# Substitutions in a minibinder against a mycobacterial sigma subunit

An arginine, charged among the alanines and leucines of one target helix, marks the site studied here on RNA polymerase subunit sigma from Mycobacteriaceae. The binder is a three-helix protein of 64 residues.

Target sequence: MPDIVFWVLSDAQLLASYVGGDGSAFEELFRRHHRRLYRVACTLSVNAQDAEDALQEAMISACRGASRFRHDASVLTWLTRILINACTERMRKSLKAQTADIADLADADLDTGGLSGEQDTAVVISRALQRLPVGQRAAVFLVDMHGYSVSQAAAMLGVAEGTIKSRCARGRLSLAAALGYLCPAREV

Starting binder: MSEEAKKIFEKGLKNVESNKEAWEEFYKLAKEKGYDIESEEFKEATRRAKIFLAYLYYLLYYDE

Here is the predicted structure of the unmutated complex.
């Protein structure tokens, strides 16, 4: 079929075409979602290079698992789960990444290194998450945003369940304060 | 907002409210830091934080 057909196909149709042997269908599927997936990887990574490495690993894993996609979630959700697993595995292997200073993860590496685009409000809004320590950011991302249980998140990140609970609590409170939703606490 | 966008946002809201243990720890921490967790100001701030997290989920998944 002419290439014009790809950009009108749904994600599910592209994935089915790839499973049916059309290798270029996966390239279009990934290109279509690259920016969103990169934002997820940056949220769960200590720097831009680590985020790109996780994204590449996730892409390979998705290709290998495409025939097992079950259609019980959107393709983007499925791709995002694979990416999250890649990011958390990398985080688990790098204890220093989990102790990385908040300052090292400030906006410097995530939005100014290449062609600047000021058109994506999602990048601007996600900067509140980027100010959290990576451990708090990961816990809030997994538990609050994606609905993983505390036990699942603990296993994925290689920490105790109590650590996940406390990281979520501190991350939520820090976000509320940083966004101006809370006044500073009184200590009387 | 389209019906598709509403469904994604509602999924984010469901996710953020799904883990009672994590929210119980949040309220415990807030009390320890001196917040009045029964005040209307604190309840509204908590509601807005939940909406913000659901909105971030929506921004990750909504195509437009």

Every structure and every change in binding below is a computed prediction, not a measurement. Each variant is built on the incumbent, the best design so far, and compared with it.

## Around target R172 and the hydrophobic surface beside it

The first variant combines A22Q and F42W. The backbone of binder A22, in helix 2, hydrogen-bonds to that arginine, R172, while F42 in helix 3 rests on target L182. The variant is expected to be a far weaker binder. It cannot be placed on the target with confidence, so crowding by either larger side chain is only a guess.

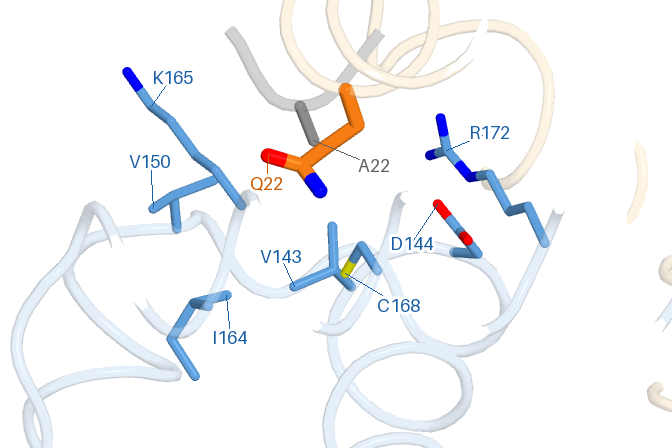
A22Q near target D144, K165 and R172, with the old side chain gray, the new one orange and target residues blue. Dashes in these pictures mark polar contacts in a single prediction; the text counts only contacts that most of the models share.

L53Y replaces a helix 3 leucine that lies against target D144 and M145. It underperforms in silico. The tyrosine keeps D144 and reaches target V140, R172 and L175 but leaves M145, suggesting that a long ring fits here less well than leucine.

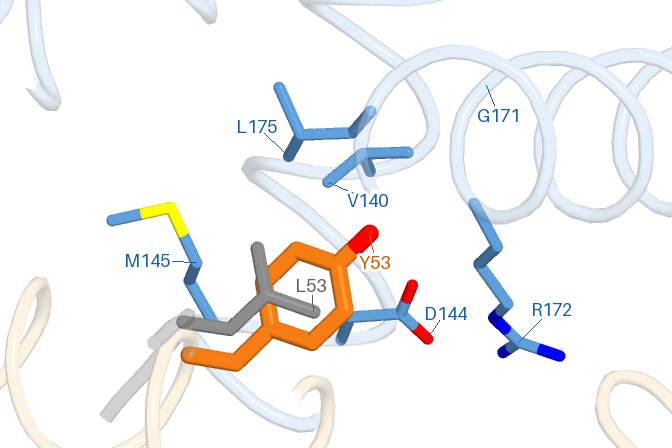
L53Y with target V140, D144, M145, R172 and L175.

F52L and L53A shrink adjacent helix 3 residues, the first touching target I125 and L179, the second D144 and M145. A much weaker binder is expected. L52 keeps both partners and adds target Y181, whereas A53 hardly reaches its own. Reduced hydrophobic burial is a likely cause, though the two effects cannot be separated.

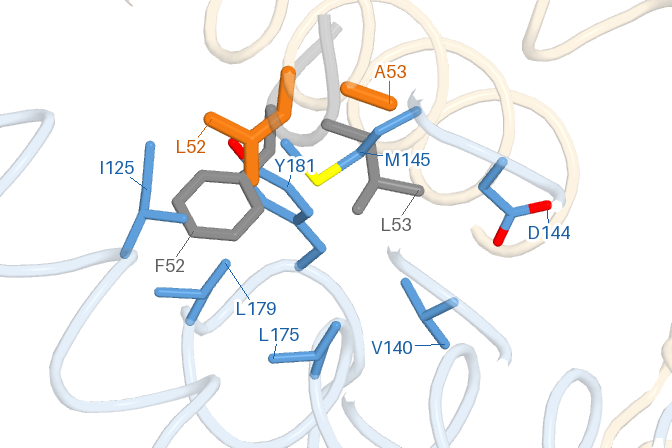
F52L and L53A with target I125, D144, M145, L179 and Y181.

R48Y alters a helix 3 arginine that only grazes target Y181. In silico, this variant underperforms the incumbent. The tyrosine merely brushes target L179, and such marginal contacts do not explain the loss.

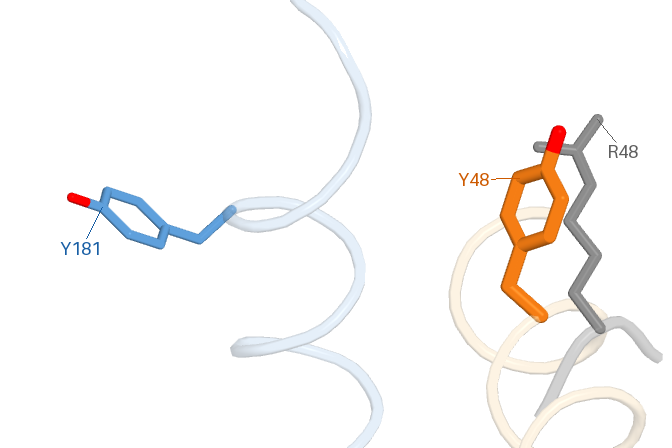
R48Y beside target Y181.

## Binder helix 2 along target L173

S18N changes a helix 1 serine at the fringe of target G147, and F26V replaces a helix 2 ring lying across target A169, R172 and L173. Together they are expected to give a weaker binder. N18 has no lasting contact, and both V26 and binder E25 lose A169. Binder A30 gains target L173 and G34 gains a backbone hydrogen bond to target A185, but these may not offset the missing ring.

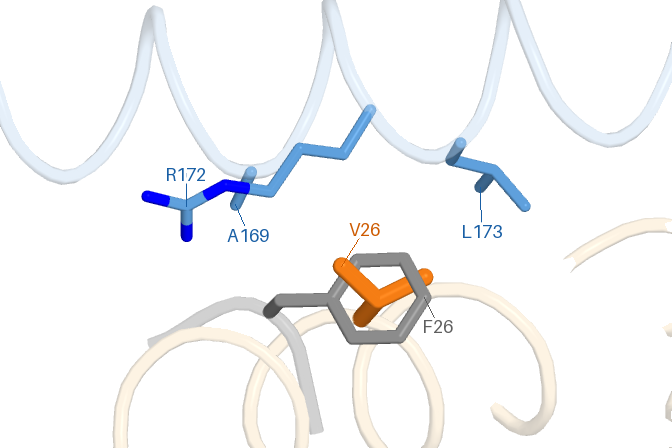
F26V with target A169, R172 and L173.

F26Y adds a hydroxyl to the same ring over target A169, R172 and L173. The variant outperforms the starting design in silico and becomes the incumbent. Y26 keeps R172 and L173 and trades A169 for A176, so tyrosine plausibly preserves aromatic packing while seating differently along the helix. Farther away, binder Y61 gains target T77, D63 approaches the like-charged target D11, and L59 loses its backbone hydrogen bond to target R39.

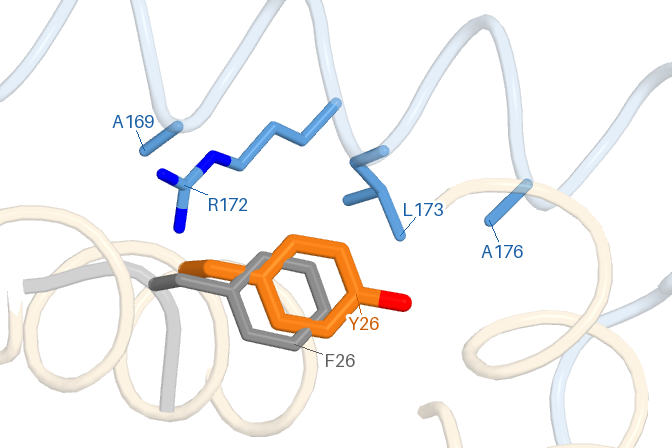
F26Y with target A169, R172, L173 and A176.

## Binder helix 3 and the preceding loop

K33N shortens a helix 2 residue touching target L173, and L56Q puts an amide where a helix 3 leucine meets target I125, L129 and M145. This variant is expected to be a stronger binder, and both substitutions are carried forward with F26Y. N33 still touches L173, while Q56 keeps L129 and M145 but releases I125. Glutamine can pack through its methylenes while leaving its tip solvated, but the contacts do not show which substitution helps, or why.

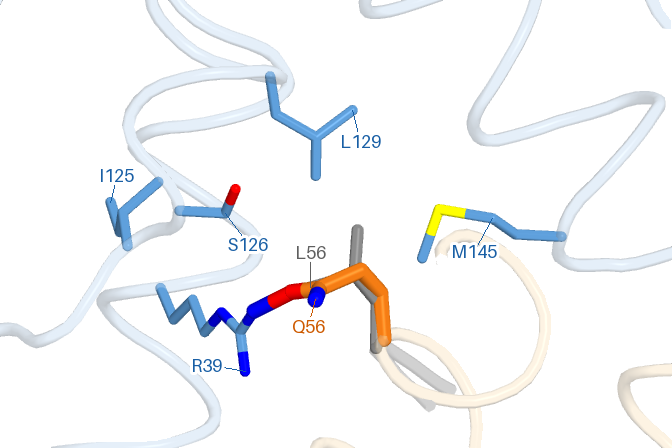
L56Q with target R39, I125, L129 and M145.

G34V and F52I come next. In the new incumbent, loop residue G34 forms a backbone hydrogen bond with target A185, and F52 nestles among target A128, L129, L175 and L179. The pair underperforms by a wide margin in silico. V34 makes no stable contact, and I52 reaches only I125 and L179. Despite new contacts with target T121 and A122, binder Y26 loses A176, A49 loses L175, and R48 loses a hydrogen bond to the L179 backbone. Valine may restrict the loop, and isoleucine may fill the ring's space poorly.

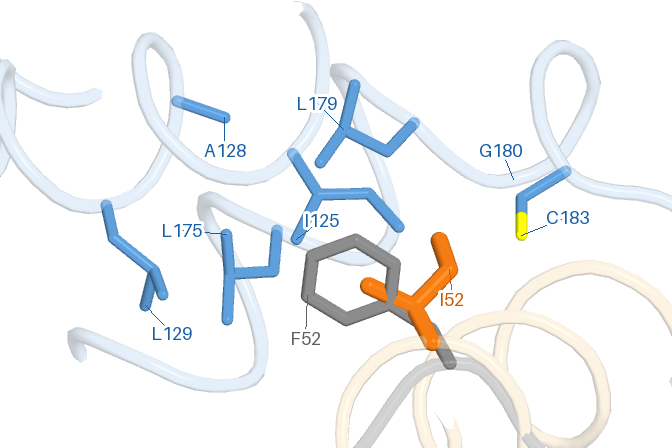
F52I with target I125, A128, L129, L175 and L179.

F42I removes a ring that contacts target L173 and L182, while Q56L restores the original leucine beside target L129 and M145. The result is expected to be a far weaker binder. I42 retains only L182, L56 regains I125, and binder Y26, R48 and A49 suffer the same losses as in the previous variant. Helix 3 may shift as a whole, through either substitution.

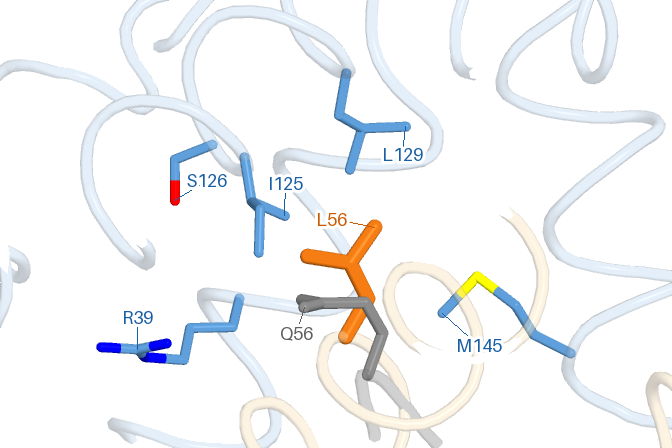
Q56L with target R39, I125, L129 and M145.

F52Y extends the ring held among target A128, L129, L175 and L179. It performs on a par with the incumbent in silico and is not kept. Y52 retains those partners, adds I125 and hydrogen-bonds to the L129 backbone. That bond may simply repay the cost of taking a hydroxyl out of water.

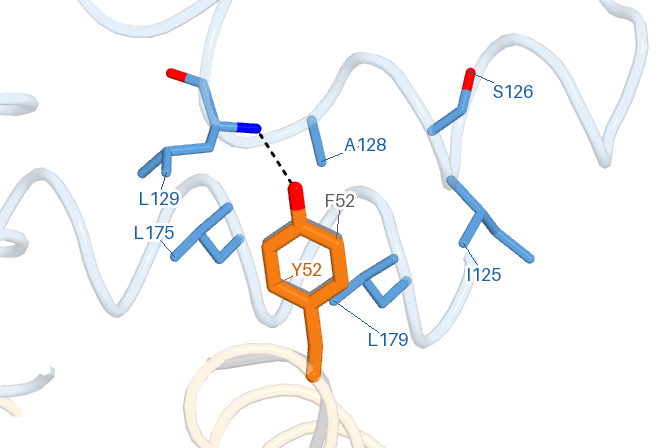
F52Y with target I125, A128, L129, L175 and L179.

## Target V140 to V150

G12Y places a large ring on helix 1, where glycine scarcely meets target D144. A weaker binder is expected. Y12 finds no steady partner, and nearby binder N15 loses its contacts with target M145 and G147, including a hydrogen bond. The added bulk probably displaces helix 1, a cost that new packing by binder A30, Y57 and Y61 does not appear to cover.

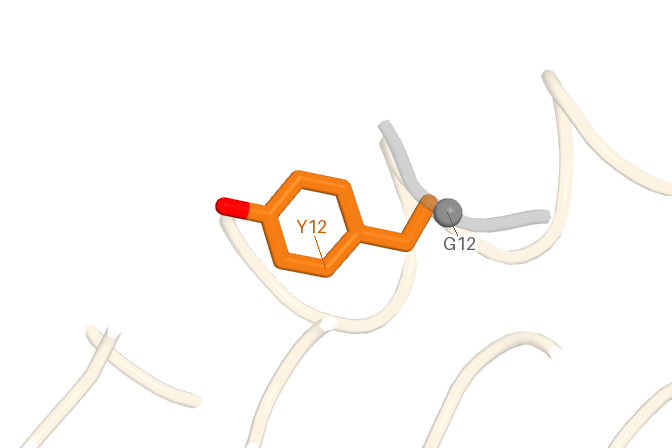
G12Y, with no target residue close enough to be drawn.

N19Q lengthens a loop residue that skims target V143 and V150, and W23Y changes a helix 2 ring lying on target R172. In silico the variant roughly ties with the incumbent, which stays. Q19 packs against V143 and hydrogen-bonds to its backbone, while Y23 remains on R172. Either ring seems able to cover the arginine, and the added bond brings no evident net gain.

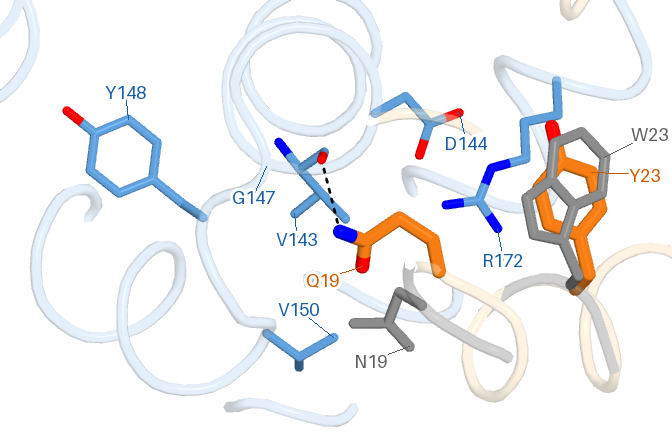
N19Q and W23Y with target V143, V150 and R172.

F42A strips away the ring on target L173 and L182, and L53M replaces a leucine now surrounded by target V140, D144, M145 and L175. This combination underperforms severely in silico. A42 has no persistent contact, M53 loses M145, and binder R48 and F52 lose packing on target L179 and A128, respectively. The gap at position 42 is a plausible cause, but methionine may contribute.

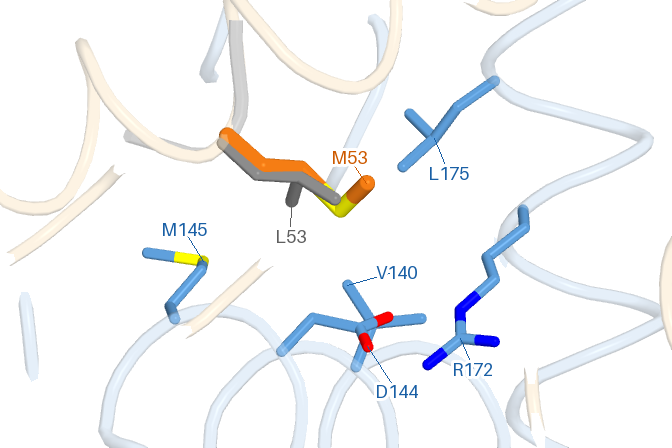
L53M with target V140, D144, M145 and L175.

## The edges of the interface

W23Y, at the ring on target R172, now accompanies Y35F, at a loop tyrosine touching target L173, L182, C183 and P184. Predicted binding is essentially unchanged, and neither is adopted. Y23 and the binder V16 backbone gain hydrogen bonds to R172 as A22 loses its own, and F35 keeps every partner except C183. The ring at 35 probably matters more than its hydroxyl.

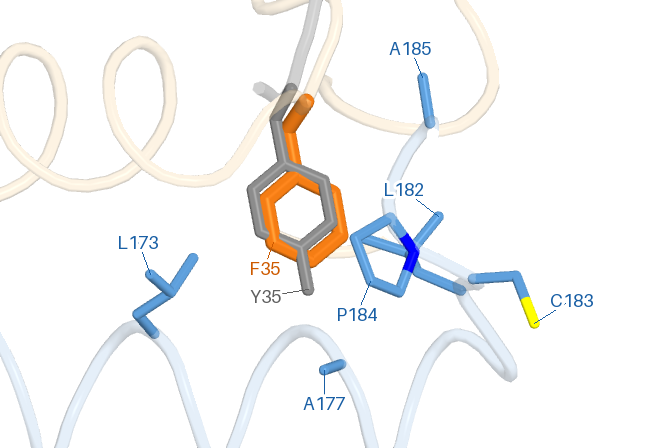
Y35F with target L173, L182, C183 and P184.

N15S and Y61W alter residues on either side of target H146. N15 in helix 1 hydrogen-bonds to the target M145 backbone and touches M145 through G147, while Y61 in helix 3 hydrogen-bonds to H146 and also contacts target T77 and T80. The variant is expected to be a weaker binder. S15 makes only glancing contact, W61 keeps just its packing on H146, and binder V16 and Y62 lose backbone hydrogen bonds to target D144 and R36. Serine is probably too short, and tryptophan lacks the hydroxyl, so either could disturb this network.

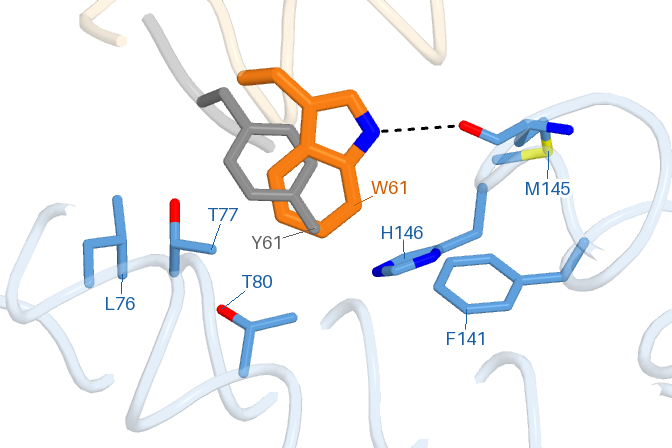
Y61W with target T77, T80 and H146.

Y62W enlarges a residue in the C-terminal loop whose backbone hydrogen-bonds to target R36. It about matches the incumbent in silico and is not retained. W62 makes the same bond, consistent with a contact that depends little on the side chain.

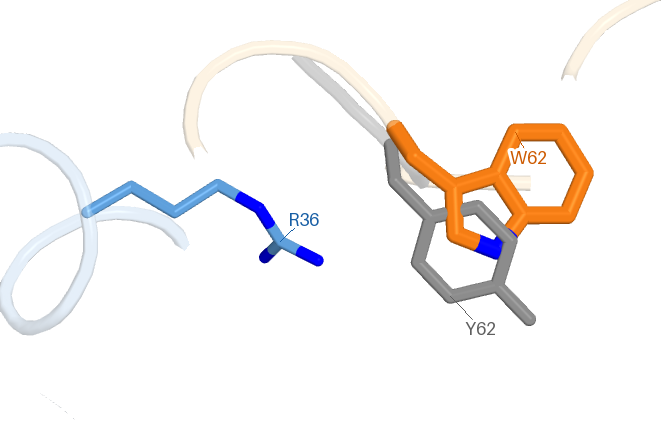
Y62W beside target R36.

## The interface as a whole

The best design carries F26Y, K33N and L56Q. It is expected to be a far stronger binder than the start, and its interface is predicted with confidence.

Final binder: MSEEAKKIFEKGLKNVESNKEAWEEYYKLAKENGYDIESEEFKEATRRAKIFLAYQYYLLYYDE

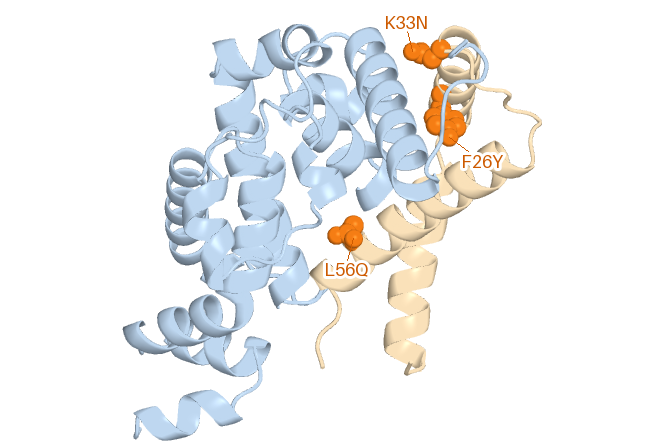
The final complex, with the target pale blue, the binder pale orange and the side chains changed by F26Y, K33N and L56Q as orange spheres.

The predictions favor aromatic rings along the target's hydrophobic stretch from L173 to L182. Binder position 26 prefers tyrosine, positions 35 and 52 accept phenylalanine or tyrosine, and position 23 accepts tryptophan or tyrosine over target R172. Phenylalanine at 42 and leucine at 53 fare best among the residues tried, although only L53Y tests either position alone. The amides N33 and Q56 are favored as a pair.

On the polar side, the favored design keeps binder N15 and Y61 hydrogen-bonded to target M145 and H146, with glycine at 12 and at 34, whose backbone meets target A185. The predictions argue against bulk at 12 and a ring at 53. Less directly, through paired substitutions, they also disfavor aliphatic replacements for the rings at 26, 42 and 52. An extra hydrogen bond does not by itself improve predicted binding.